Researcher: The binder covers a largely loop-built surface of a MIP18 family-like domain-containing protein from Chromatiaceae.

The target sequence is MSESTLNQDEIIVALHEVIDPEAGVSIVDLGLIYHIQMYERRIDIRMTMTTPACPLHESIRAEIKAAIGRCLPEISEVSVELVWDPPWHPDRMSERAKRQLGWFGR

The starting binder, our first template, is SAAEIFRRVEELIERVAEAELELYPDVDEEVVYGYYDYALWIARRALRHDPELLRDLLEALEDHPDDLKAAINDFIRRFERRRRRNQ

Predicted structure:
Amino acid sequence: MSESTLNQDEIIVALHEVIDPEAGVSIVDLGLIYHIQMYERRIDIRMTMTTPACPLHESIRAEIKAAIGRCLPEISEVSVELVWDPPWHPDRMSERAKRQLGWFGR
Amino acid sequence: SAAEIFRRVEELIERVAEAELELYPDVDEEVVYGYYDYALWIARRALRHDPELLRDLLEALEDHPDDLKAAINDFIRRFERRRRRNQ
Repeated sequence: MSESTLNQDEIIVALHEVIDPEAGVSIVDLGLIYHIQMYERRIDIRMTMTTPACPLHESIRAEIKAAIGRCLPEISEVSVELVWDPPWHPDRMSERAKRQLGWFGR
Repeated sequence: SAAEIFRRVEELIERVAEAELELYPDVDEEVVYGYYDYALWIARRALRHDPELLRDLLEALEDHPDDLKAAINDFIRRFERRRRRNQ
């Protein structure tokens, strides 16, 4: 009799499936996820984008909801809030993302 | 033209980075070059997706002639103010 326990790590694994198509890197590796709040059957996500110039935020939102729906079918509601404060900065990227984008390597 | 504004933005990003490194010799050069690359990333996406943002970026760079991070933060605040007015 094992029970599945929903936790933040499972949500992070699901979010790694969501790729920013211009960076070619997951939104987790870019450091776009600021906060995850879990409720019984609901997840609230606060996130940002690398730049306000990008029109892809609605498509990224939809991919987040789809990835969570595939990986965590017990979740009935996902809310994604796009925020710009605090602003995203390149130092939020994982080392993998920094290497893939080639930033900081002077 | 958008291409002309973009070239001015590119030039100004370089000048701000150079001024920052010259004026603040204790600053971490790796960090300054990271924001240089990020500013270029923003400019290229603006040129591709929303060229009107290039003028906002240019103005932010002009207002912060020795601090790339501050220029980028100012650019983002300008976008947020405009978004709130349009809601």

What meets that surface?

Modeller: Binder helix 2 lies along the target's Glu22, Thr50, Pro90 and Trp103, while helix 4 reaches its Pro52 and Trp84. All structures and binding changes here are computational predictions, not observations.

Researcher: I'll name binder edits, then the target residues they touch beforehand. Take tyrosine 38 to tryptophan, histidine 49 to tyrosine, lysine 69 to glutamate and glutamate 80 to serine. Tyr38 sits among Thr50, Trp88, Pro90 and Trp103; the others meet Glu22, His89 and Trp84, respectively. What happens to binding?

Modeller: It likely goes up, and this mutant becomes the template. Trp38 keeps a hydrogen bond to the target's Thr50 backbone and adds His89, while Tyr49 adds Cys54. Larger rings may fill this surface better, though no edit is isolated.

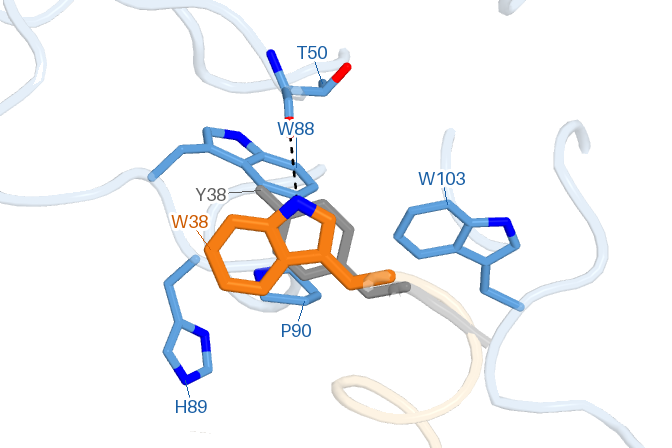
Tyrosine 38 to tryptophan near Thr50 and Trp103, with the old side chain gray, the new orange and target residues blue. The close-ups each come from a single predicted structure, whose polar contacts are dashed; the text follows the consensus of the predictions, so the two can differ.

Researcher: What about tyrosine 35 to glutamine, tryptophan 38 to phenylalanine, arginine 45 to tyrosine and leucine 53 to phenylalanine? These touch His89, Thr50, Glu22 and Ala53, respectively.

Modeller: Predicted binding deteriorates sharply, and no reliable arrangement emerges. Phenylalanine cannot donate tryptophan's hydrogen bond, which may contribute.

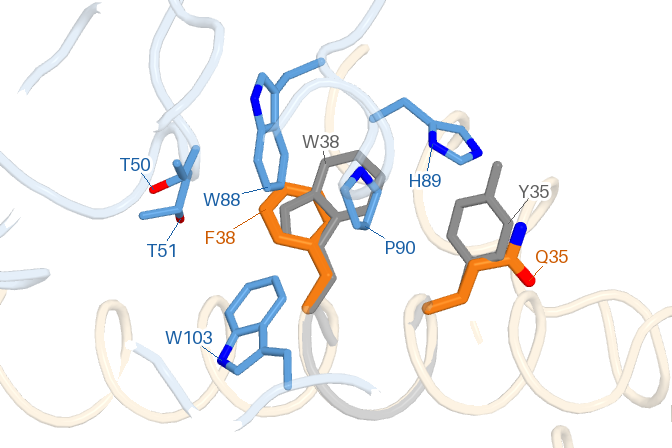
Tryptophan 38 to phenylalanine and tyrosine 35 to glutamine near Thr50 and His89, overlaid on the template's pose.

Researcher: Imagine tyrosine 35 to asparagine, alanine 46 to glycine, phenylalanine 75 to methionine and phenylalanine 79 to histidine. Tyr35 meets His89 and Pro90, Ala46 grazes Ala53, and both phenylalanines cover Pro52. How does affinity compare?

Modeller: Expect much lower affinity. Asn35 keeps a hydrogen bond but loses its packing, and Met75 leaves the target's Pro52. Thinner nonpolar contact is a plausible cause.

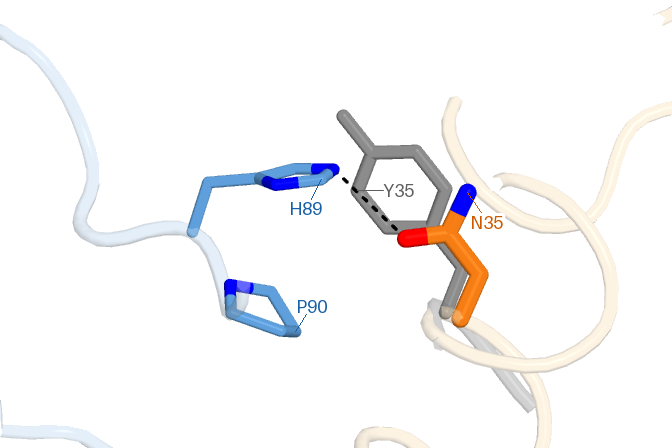
Tyrosine 35 to asparagine beside His89 and Pro90.

Researcher: How would glycine 34 to alanine and leucine 53 to isoleucine change the interaction? Gly34 skims Pro90, Trp103 and Phe104; Leu53 rests against Ala53.

Modeller: They are predicted to weaken it. Ile53 keeps its partner, but the binder's Glu30 slips off the target's Phe104. Even a methyl at 34 may crowd this close approach.

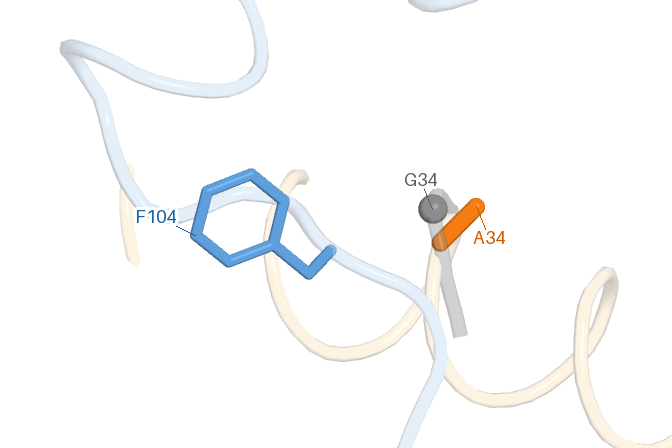
Glycine 34 to alanine near Phe104.

Researcher: Is binding impaired by aspartate 37 to glutamate and tyrosine 49 to isoleucine? Asp37 hydrogen-bonds to the Phe104 backbone, Tyr49 to Glu22.

Modeller: Yes, severely in the prediction, leaving the docking uncertain. Isoleucine lacks the hydroxyl, and glutamate may overreach the backbone.

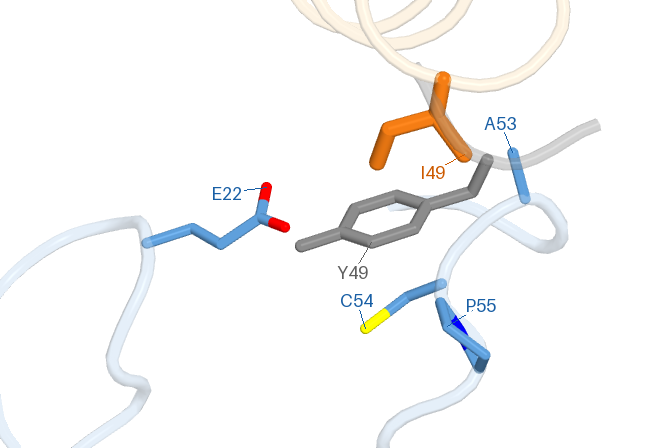
Tyrosine 49 to isoleucine near Glu22, Cys54 and Pro55.

Researcher: Consider tyrosine 35 to phenylalanine, leucine 53 to glycine, phenylalanine 75 to glycine and arginine 83 to lysine. They touch His89, Ala53, Pro52 and, faintly, Trp84.

Modeller: Binding likely goes down. Phe35 meets the target's His89 without a hydrogen bond, and the other three lose contact. The glycines probably leave gaps.

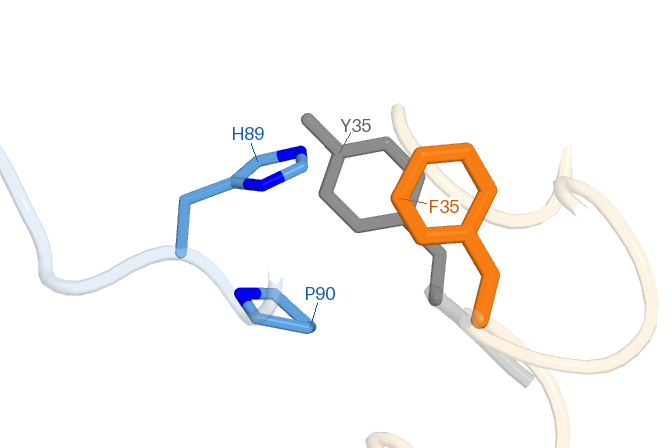
Tyrosine 35 to phenylalanine beside His89 and Pro90.

Researcher: And tyrosine 35 to isoleucine, aspartate 37 to isoleucine, arginine 45 to proline and arginine 48 to histidine? The first two hydrogen-bond to His89 and Phe104; both arginines form salt bridges with Glu22.

Modeller: Binding probably deteriorates greatly. All those polar links vanish, as does the bond from binder Trp41 to target Thr50. Proline may also distort helix 2.

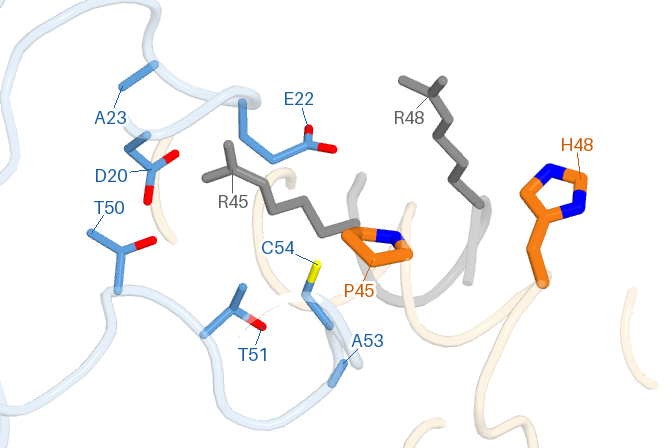
Arginine 45 to proline and arginine 48 to histidine near Glu22 and Thr51.

Researcher: How does affinity compare with arginine 45 to methionine and phenylalanine 79 to valine? Arg45 contacts Glu22 and Thr51; Phe79 contacts Pro52 and Trp84.

Modeller: Predicted affinity is higher, making this the template. Met45 gives up the salt bridge but adds the target's Ala53 and Cys54, a patch that plausibly suits a flexible nonpolar chain. Val79 retains Pro52, whose backbone now bonds to binder Arg83.

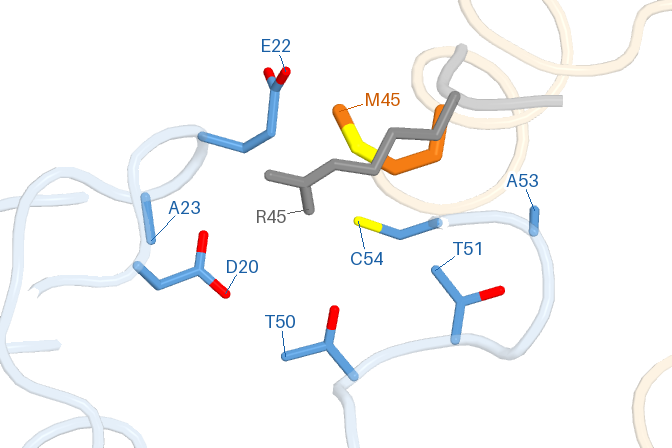
Arginine 45 to methionine among Glu22, Thr51, Ala53 and Cys54.

Researcher: What would glycine 34 to glutamate and methionine 45 to arginine do? Gly34 skims Pro90, and Met45 covers that patch.

Modeller: They are expected to weaken binding greatly, despite new salt bridges to the target's Lys98 and Asp20. Glu34 approaches its like-charged Asp91, and binder Asp37 loses its backbone bond. Crowding and repulsion could both matter.

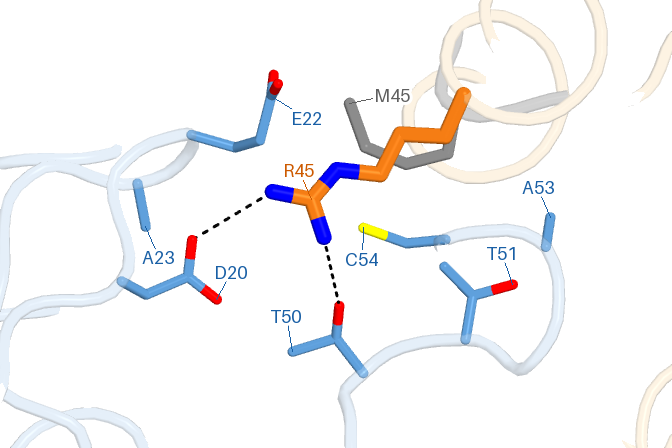
Methionine 45 to arginine near Asp20, Glu22 and Thr50.

Researcher: Do tyrosine 35 to methionine and isoleucine 42 to leucine impair binding? Their partners are His89 and Thr51.

Modeller: No, it is predicted to be preserved, and the template stays. Leu42 keeps its partner, while Met35 adds the target's Pro90, perhaps offsetting the lost hydrogen bond.

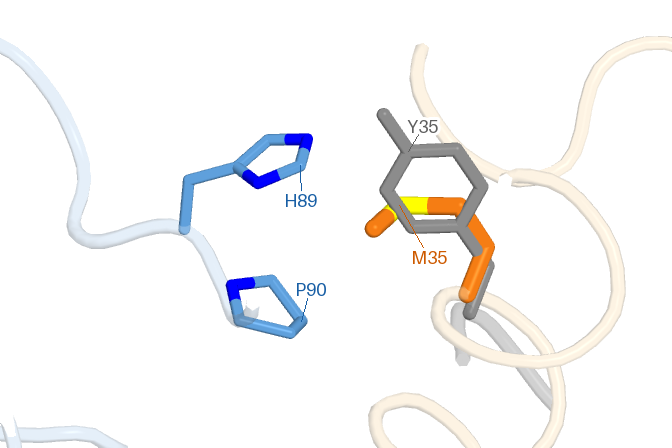
Tyrosine 35 to methionine beside His89 and Pro90.

Researcher: Take glutamate 29 to leucine, aspartate 37 to phenylalanine, isoleucine 42 to arginine and glutamate 69 to arginine. Glu29 has no steady partner; the others meet Trp103, Thr51 and, lightly, His89.

Modeller: Binding likely falls steeply, with no dependable placement. Bulk at 37 or charge at 42 could disrupt the fit.

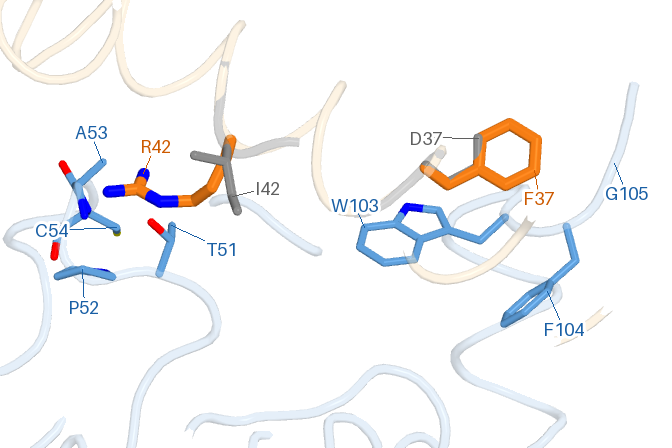
Isoleucine 42 to arginine and aspartate 37 to phenylalanine near Thr51 and Trp103, overlaid on the template's pose.

Researcher: What happens with glutamate 30 to tyrosine, tryptophan 38 to glutamate, leucine 53 to glycine and glutamate 69 to leucine? The glutamates brush Phe104 and His89, Trp38 nestles against Trp88 and Trp103, and Leu53 meets Ala53.

Modeller: Binding probably deteriorates badly, and the complex is unresolved. I suspect the charge placed among the target's rings.

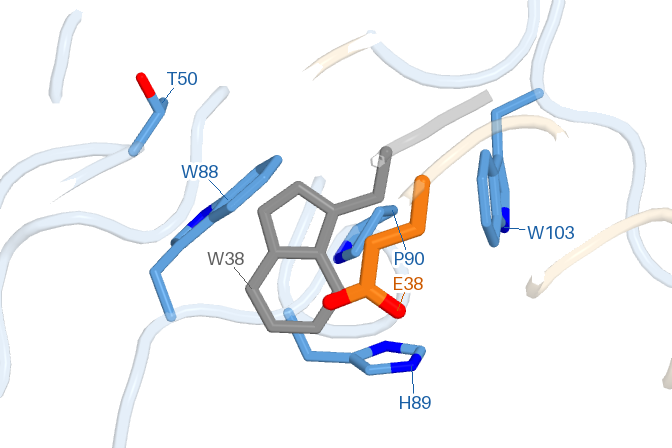
Tryptophan 38 to glutamate among Trp88, Pro90 and Trp103.

Researcher: Imagine arginine 15 to glutamate, leucine 23 to glutamate, tryptophan 38 to tyrosine and phenylalanine 75 to tyrosine. The first two lack steady partners, Trp38 bonds to Thr50, and Phe75 covers Pro52.

Modeller: Predicted affinity is comparable, so the template stands. Tyr75 makes only glancing contact, but Tyr38 keeps the backbone bond and most packing, suggesting either ring serves at 38.

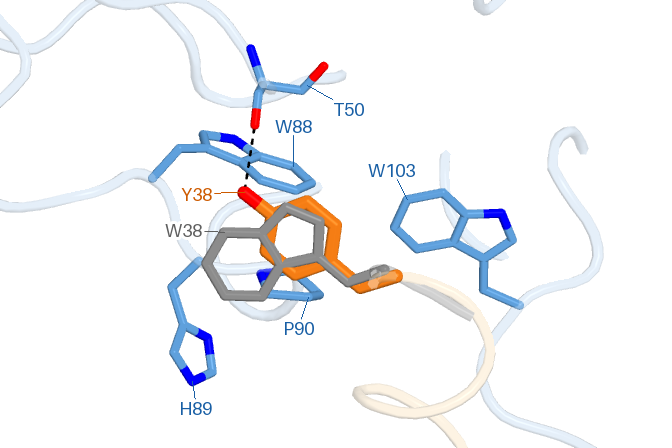
Tryptophan 38 to tyrosine near Thr50, Trp88 and Trp103.

Researcher: How would tyrosine 35 to histidine, isoleucine 42 to valine, isoleucine 76 to threonine and arginine 83 to histidine change things? Tyr35 meets His89, Ile42 Thr51, Ile76 Pro52 and Pro87, and Arg83 the Pro52 backbone.

Modeller: They are predicted to strengthen binding greatly, giving a new template. His35 and Val42 keep their partners, Thr76 trades the target's Pro87 for Trp84, and His83 lies against Pro52. Binder Glu69 and Asn73 gain packing against His89 and Pro87, so smaller side chains may let helix 4 seat better.

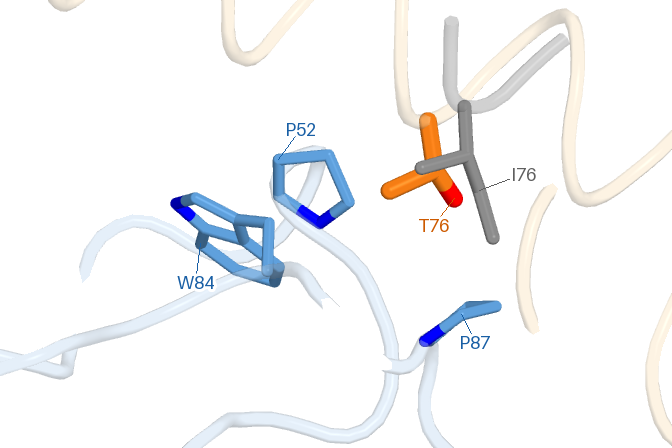
Isoleucine 76 to threonine near Pro52, Trp84 and Pro87.

Researcher: Is binding impaired by glutamate 30 to phenylalanine and valine 42 to alanine? Glu30 brushes Phe104; Val42 rests on Thr51.

Modeller: No, predicted binding holds, and the template remains. Both new residues only graze the target, suggesting some slack here.

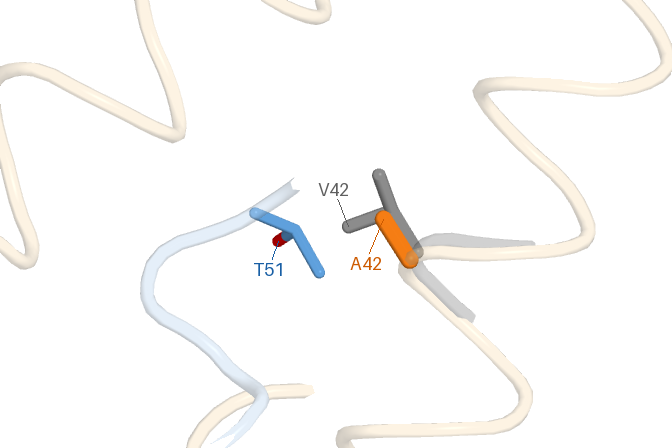
Valine 42 to alanine beside Thr51.

Researcher: Consider alanine 46 to glycine, glutamate 69 to arginine, asparagine 73 to histidine and serine 80 to glycine. Ala46 grazes Ala53; the others contact His89, Pro87 and Trp84.

Modeller: Binding likely drops sharply. Those contacts fade, and binder Trp38 loses its bond to target Thr50. The glycines may loosen both helices.

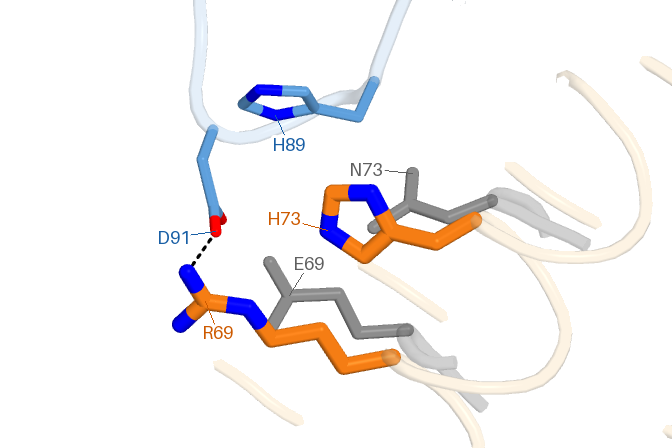
Asparagine 73 to histidine and glutamate 69 to arginine near His89 and Asp91, with the template overlaid on the mutant's pose.

Researcher: And glutamate 30 to isoleucine with arginine 48 to asparagine? Glu30 brushes Phe104, and Arg48 pairs with Glu22.

Modeller: Binding probably stays level, leaving the template unchanged. Ile30 gains packing while Asn48 loses the salt bridge; these may cancel, or both matter little.

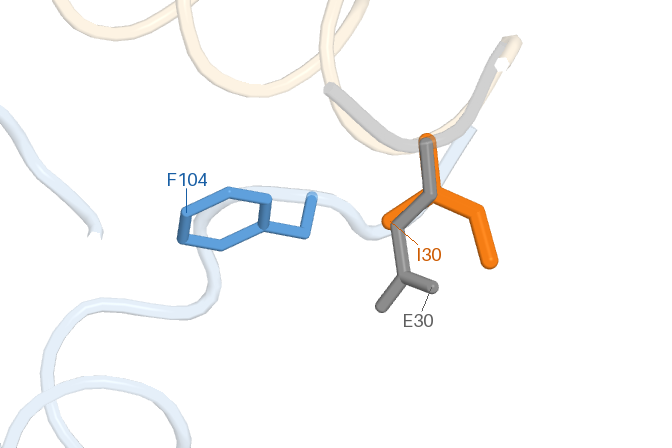
Glutamate 30 to isoleucine beside Phe104.

Researcher: Which design comes out best, and what does this target want?

Modeller: The template carrying His35, Val42, Thr76 and His83, predicted to bind far better than the start: SAAEIFRRVEELIERVAEAELELYPDVDEEVVYGHYDWALWVARMALRYDPELLRDLLEALEDHPDDLEAAINDFTRRVSRRHRRNQ

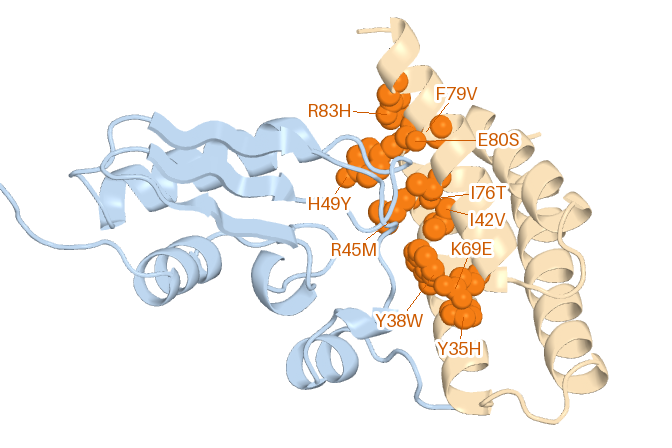
The final complex, target pale blue and binder pale orange, with side chains that differ from the start as orange spheres.

Modeller: The predictions favor a hydrogen-bonding aromatic at binder position 38, unedited Trp41 beside the target's Thr50 and Trp103, Asp37 at its Phe104 backbone, and Tyr49 at its Glu22. They also favor histidine at 35 facing target His89, small nonpolar 42 and flexible Met45 over target Thr51 to Cys54, and compact Thr76, Val79, Ser80 and His83 around target Pro52 and Trp84.

Binder positions 30 and 48 appear tolerant. Keep Gly34, and avoid charge at 38 or 42, proline in helix 2 and new glycines at the interface. Since the edits come in groups, each single-position preference remains an inference.